Scientist: The binder covers a mostly helical surface of a DinB-like domain-containing protein from unclassified Gemmatimonadota.

The target is: MTIARNRITRELPPQITECLDLLDEAQIWWRPNDGSNAVGNLVIHLCGATRHFLGRGVGGSDYVRDRDGEFAERGPIPTSALRTLLGGTVAEADRVIAALTPERLLEPVRGIDAPMTVLQCLMRMSHHWAYHTGQIVFVTKLLREGSVSDLFRRTMVK

The starting minibinder, 66 residues long, is: GVELTPEFKEFLAIFANKNMNMDPEDDDEEEFEFMAEQLAYANYILDEGDEEDAEEFMEKFRAFMQ

What does that surface offer?

Colleague: A helix bearing Tyr131, Phe138 and Lys141, a cluster of histidines near Arg65 and Arg67, and a loop around Asn37. Two binder helices and their connecting loop lie across it. All structures and outcomes here are computed, not measured.

Scientist: Does the L12K+Y44Q variant bind more tightly than the starting design?

Colleague: No, it is predicted to bind less tightly. Binder Leu12 rests against target Phe138, whereas lysine moves to target Leu142. Position 44 makes no lasting contact either way. Losing hydrophobic cover on Phe138 may be the cost, though the substitutions aren't separated.

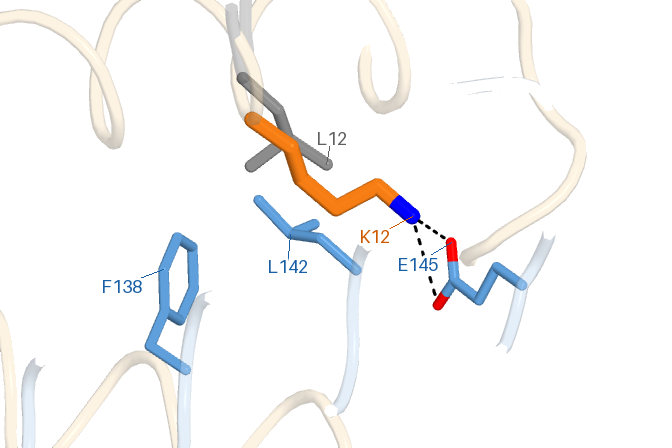
L12K near target Phe138, Leu142 and Glu145, with the old side chain gray, the new one orange and target residues blue. In every panel, a dashed line is a polar contact in that particular model; the text follows the consensus of the predictions, so the two can differ.

Scientist: Is N21H likely to gain or lose affinity?

Colleague: Neither; predicted affinity holds. Binder Asn21 hydrogen-bonds to target Gly35 and Asn37, while histidine only grazes that loop. Those bonds seem dispensable, perhaps offset by a new backbone bond from binder Met20 to Asn37. The starting design remains the current lead.

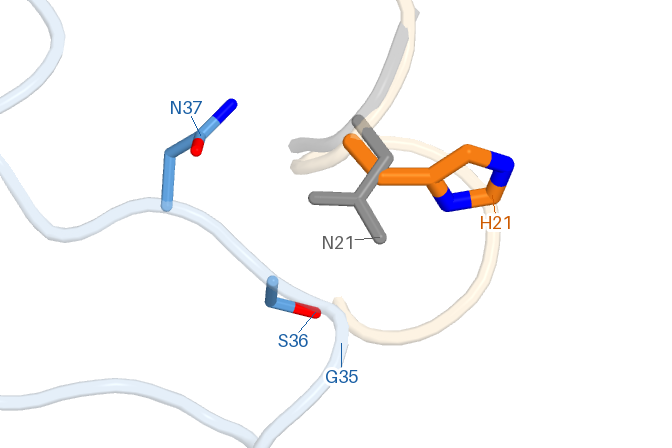
N21H beside target Gly35, Ser36 and Asn37.

Scientist: Is binding better after L46F?

Colleague: No, it is predicted to be unchanged. Both side chains lie against target Phe138, Lys141 and Leu142, so the ring finds no new partner. Leucine stays.

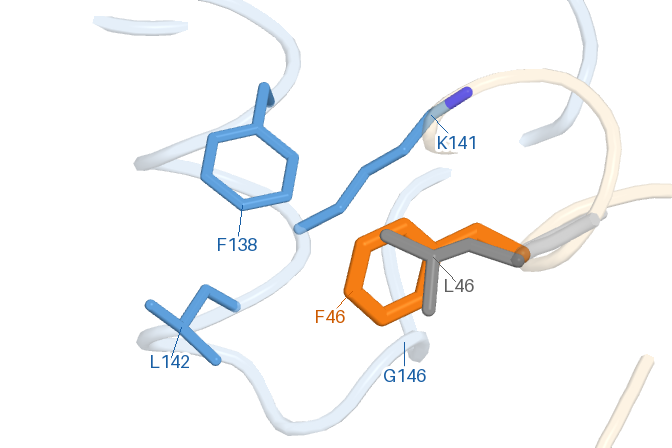
L46F with target Phe138, Lys141 and Leu142.

Scientist: Is the M20A+I45W version a better binder?

Colleague: No, a poorer one, by prediction. Binder Met20 nestles among target Pro32, Leu42 and Val139, a hydrophobic patch alanine is too short to fill. Binder position 45 stays clear of the target, and the whole binder shifts. Losing methionine is a plausible cause, but tryptophan could contribute.

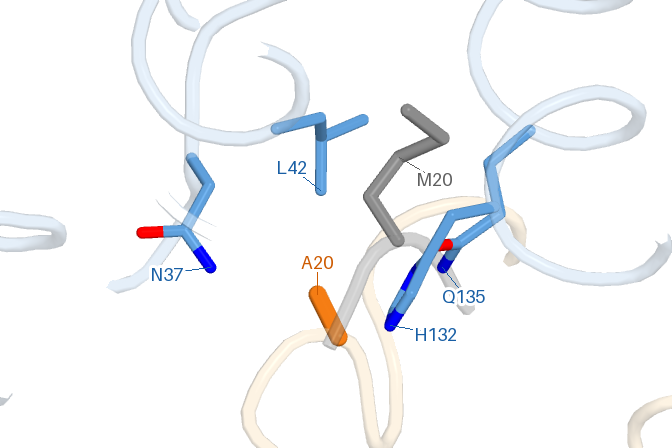
M20A near target Asn37, Leu42, His132 and Gln135, with the old binder overlaid on the new pose.

Scientist: How does binding shift with P24D?

Colleague: Downward, in the prediction. Like proline, aspartate sits against target His128, Tyr131 and His132, and it adds hydrogen bonds to His45 and His132. But binder Asn21, Asp23 and Glu25 lose contacts. Proline's rigidity may hold these neighbors in place.

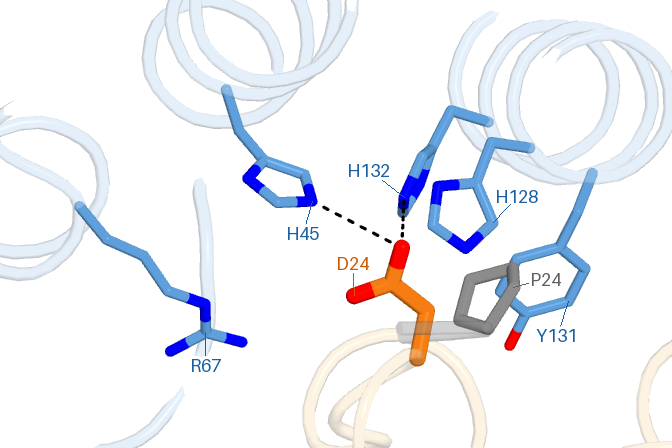
P24D among target His45, His128, Tyr131 and His132.

Scientist: What consequence does N19S+F32L have?

Colleague: Predicted binding becomes stronger. Binder Ser19 gives up asparagine's hydrogen bond to target Tyr131 but keeps the backbone bond to Gln135. Binder Leu32 touches Tyr131, as phenylalanine does. Binder Met20 and Asn21 gain packing, so the smaller residues may allow a closer fit, though neither earns sole credit. This becomes the current lead.

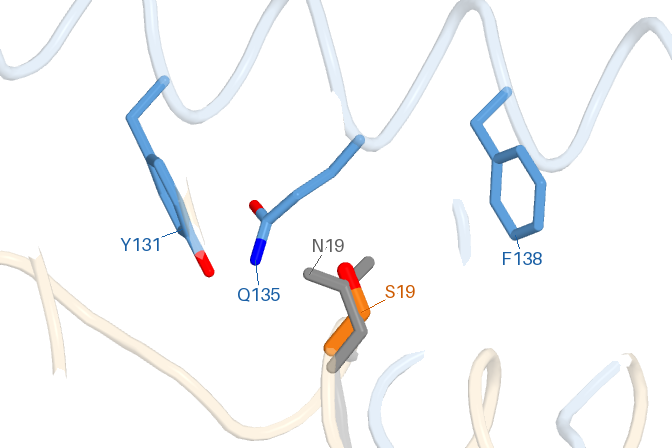
N19S near target Tyr131, Gln135 and Phe138.

Scientist: Does K9F+N43F bind more tightly than the current lead?

Colleague: No, far less tightly, the prediction says. Binder Lys9 leans on target Leu151, a contact phenylalanine loses. Binder Asn43 hydrogen-bonds to target Lys141 and the backbone of Gly134 and Phe138. A ring there packs but cannot replace those bonds. Either loss could matter.

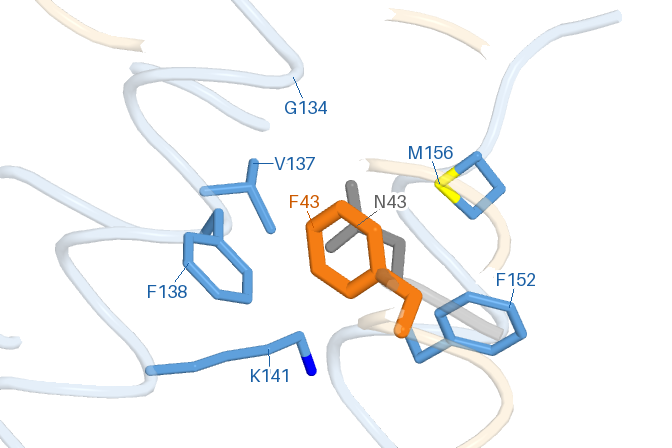
N43F against target Gly134, Val137, Phe138 and Lys141.

Scientist: Would D23T+E25N gain or lose affinity?

Colleague: It is expected to lose a great deal. Binder Asp23 hydrogen-bonds to the target's histidines and pairs with Arg67, while binder Glu25 forms salt bridges with Arg65 and Arg67. The neutral replacements all but leave the surface, suggesting that this basic patch favors negative charge.

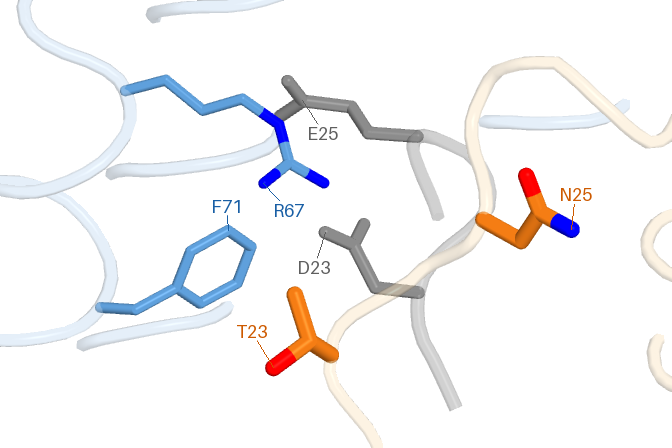
D23T+E25N near target Arg67 and Phe71, with the old binder overlaid on the new pose.

Scientist: Is binding better after L39A?

Colleague: No, it is predicted to be much worse. Binder Leu39 fits against target Tyr131, Gly134, Gln135 and Phe138; alanine just brushes Phe138. Binder Asn43 also loses hydrogen bonds, so leucine probably both fills this space and steadies the helix against the target.

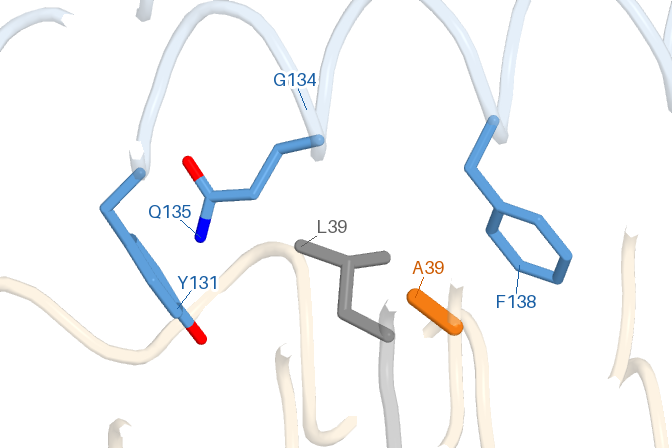
L39A facing target Tyr131, Gly134, Gln135 and Phe138.

Scientist: Is E25Y+D26E a better binder than the current lead?

Colleague: No, it is modelled as far poorer. Binder Glu26 preserves aspartate's salt bridge to target Arg67. Binder Tyr25 keeps contact with target Phe53 and His128 and reaches Arg124, but forfeits glutamate's salt bridges. Packing seems a poor substitute for charge here, although the longer Glu26 may also disturb the loop.

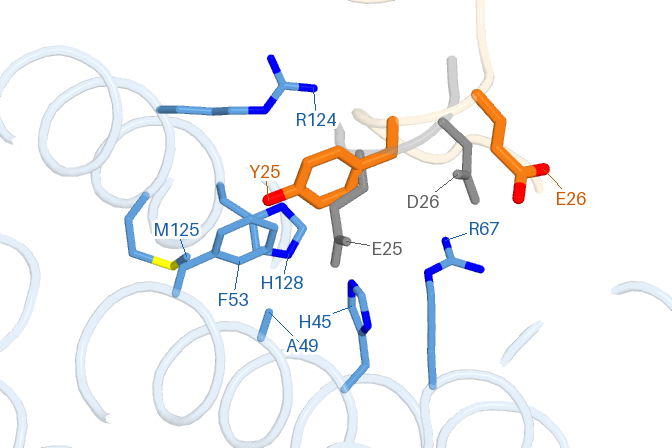
E25Y+D26E near target Phe53, Arg67, Arg124 and His128.

Scientist: How does binding shift with K9E?

Colleague: Sharply downward, as computed. Glutamate loses lysine's contact with target Leu151, the binder shifts, and its Met20 and Asn21 lose contacts too. Reversing the charge may unsettle the first helix's placement, but the contacts don't establish why.

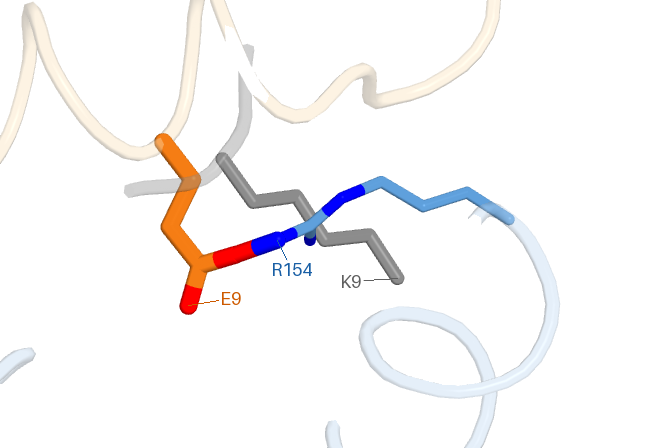
K9E near target Arg154, with the old binder overlaid on the new pose.

Scientist: What does F11V+Q38M do to binding?

Colleague: It is predicted to strengthen it. Neither binder position contacts the target steadily, before or after. Binder Ala16 gains contact with target Phe138 while Met20 loses Gln135, which doesn't clearly explain the improvement. Both substitutions carry forward into the current lead.

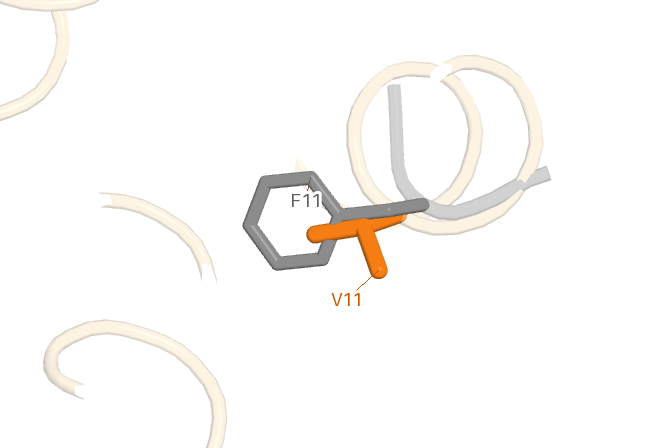
F11V, with no target residue near enough to draw.

Scientist: Does L12A+N43M bind more tightly?

Colleague: No, predicted binding is far weaker. Binder Ala12 no longer reaches target Phe138. Binder Met43 packs against target Val137, Phe138, Lys141 and Phe152, but without asparagine's hydrogen bonds. This echoes the earlier steps at both positions, though neither is changed alone.

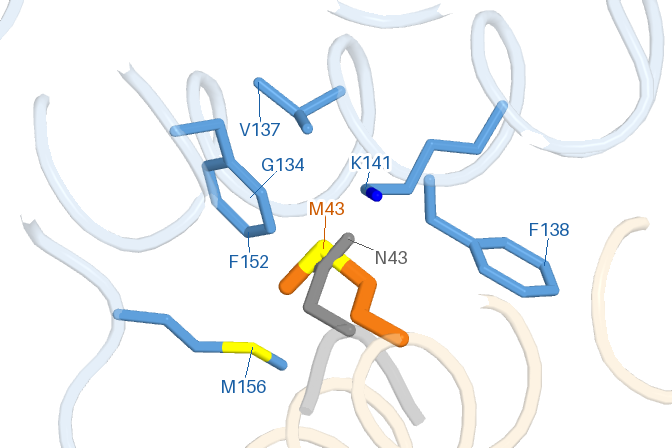
N43M among target Val137, Phe138, Lys141 and Phe152.

Scientist: Is A13I likely to gain or lose affinity?

Colleague: It is predicted to gain. Binder Ala13 has no lasting contact, whereas isoleucine reaches target Leu151, and binder Met20 picks up Asn37 and Gln135. The larger side chain probably extends the hydrophobic interface. This is now the current lead.

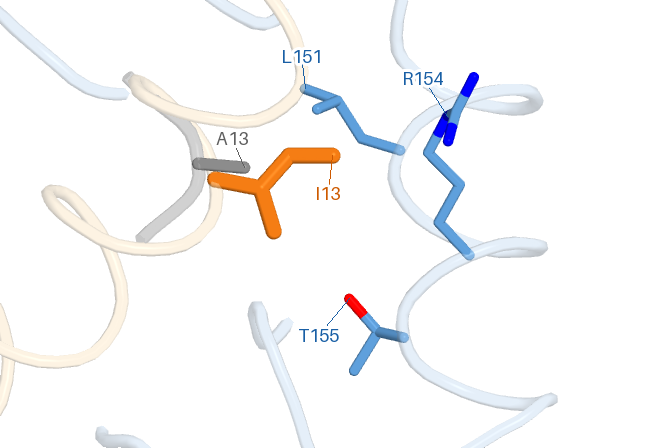
A13I beside target Leu151, Arg154 and Thr155.

Scientist: Is binding better after A40G?

Colleague: No, it is computed to be about the same. Alanine makes no steady contact, and glycine merely skims target Val157. A salt bridge appears between binder Lys9 and target Glu145, without evident benefit. Alanine stays.

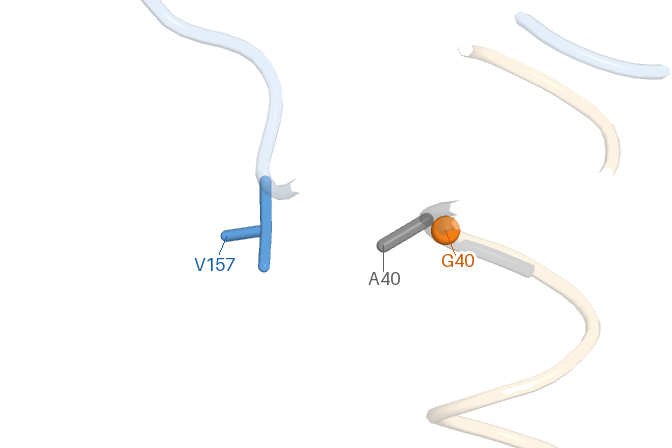
A40G near target Val157.

Scientist: Is the R62K version a better binder?

Colleague: No, they're predicted to be on par. Position 62 lies on the binder's third helix, off the interface, and the charge is conserved. The same Lys9 salt bridge appears, and arginine stays.

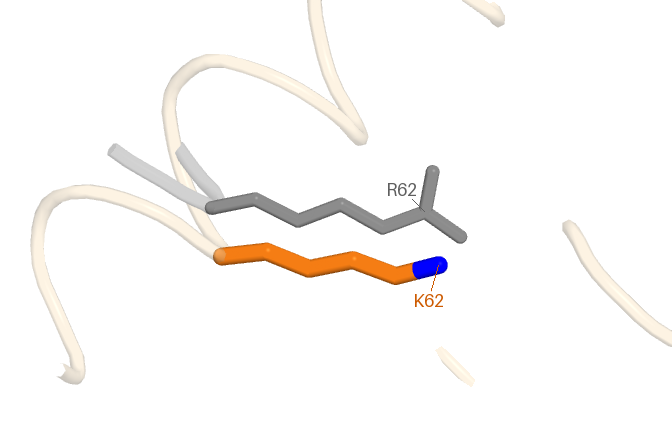
R62K, with no target residue near enough to draw.

Scientist: Which design comes out best overall?

Colleague: The one carrying F11V+A13I+N19S+F32L+Q38M. It is predicted to bind far better than the start, with a confidently modelled interface.

Its sequence is: GVELTPEFKEVLIIFANKSMNMDPEDDDEEELEFMAEMLAYANYILDEGDEEDAEEFMEKFRAFMQ

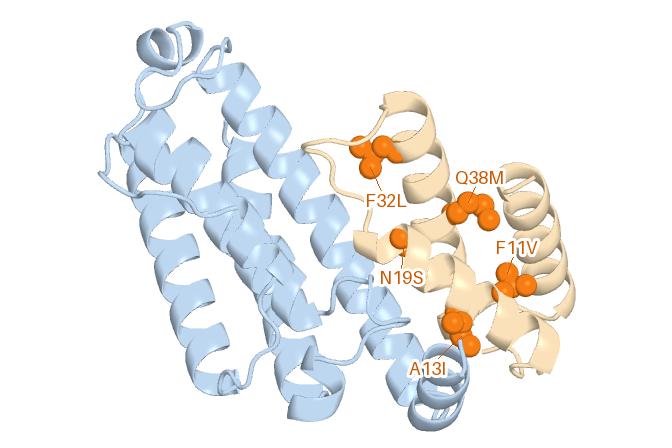
The final complex, with the target pale blue, the binder pale orange and side chains differing from the start as orange spheres.

Scientist: So what does this target want from a binder?

Colleague: The predictions favor hydrophobic side chains at binder positions 39 and 13: leucine against the target's Phe138 helix, and isoleucine reaching its Leu151. In the binder's loop, they favor rigid Pro24 flanked by acidic Asp23 and Glu25, facing the target's histidines and arginines. Binder Lys9 is worth keeping. So, on evidence from paired substitutions only, are hydrophobic Leu12 and Met20 and hydrogen-bonding Asn43. Binder positions 21, 40, 46 and 62 tolerate the replacements tried.

The predictions argue against shrinking the hydrophobic anchors, neutralizing the acidic loop, putting glutamate at position 9, or trading hydrogen bonds and salt bridges at positions 43 and 25 for bulk.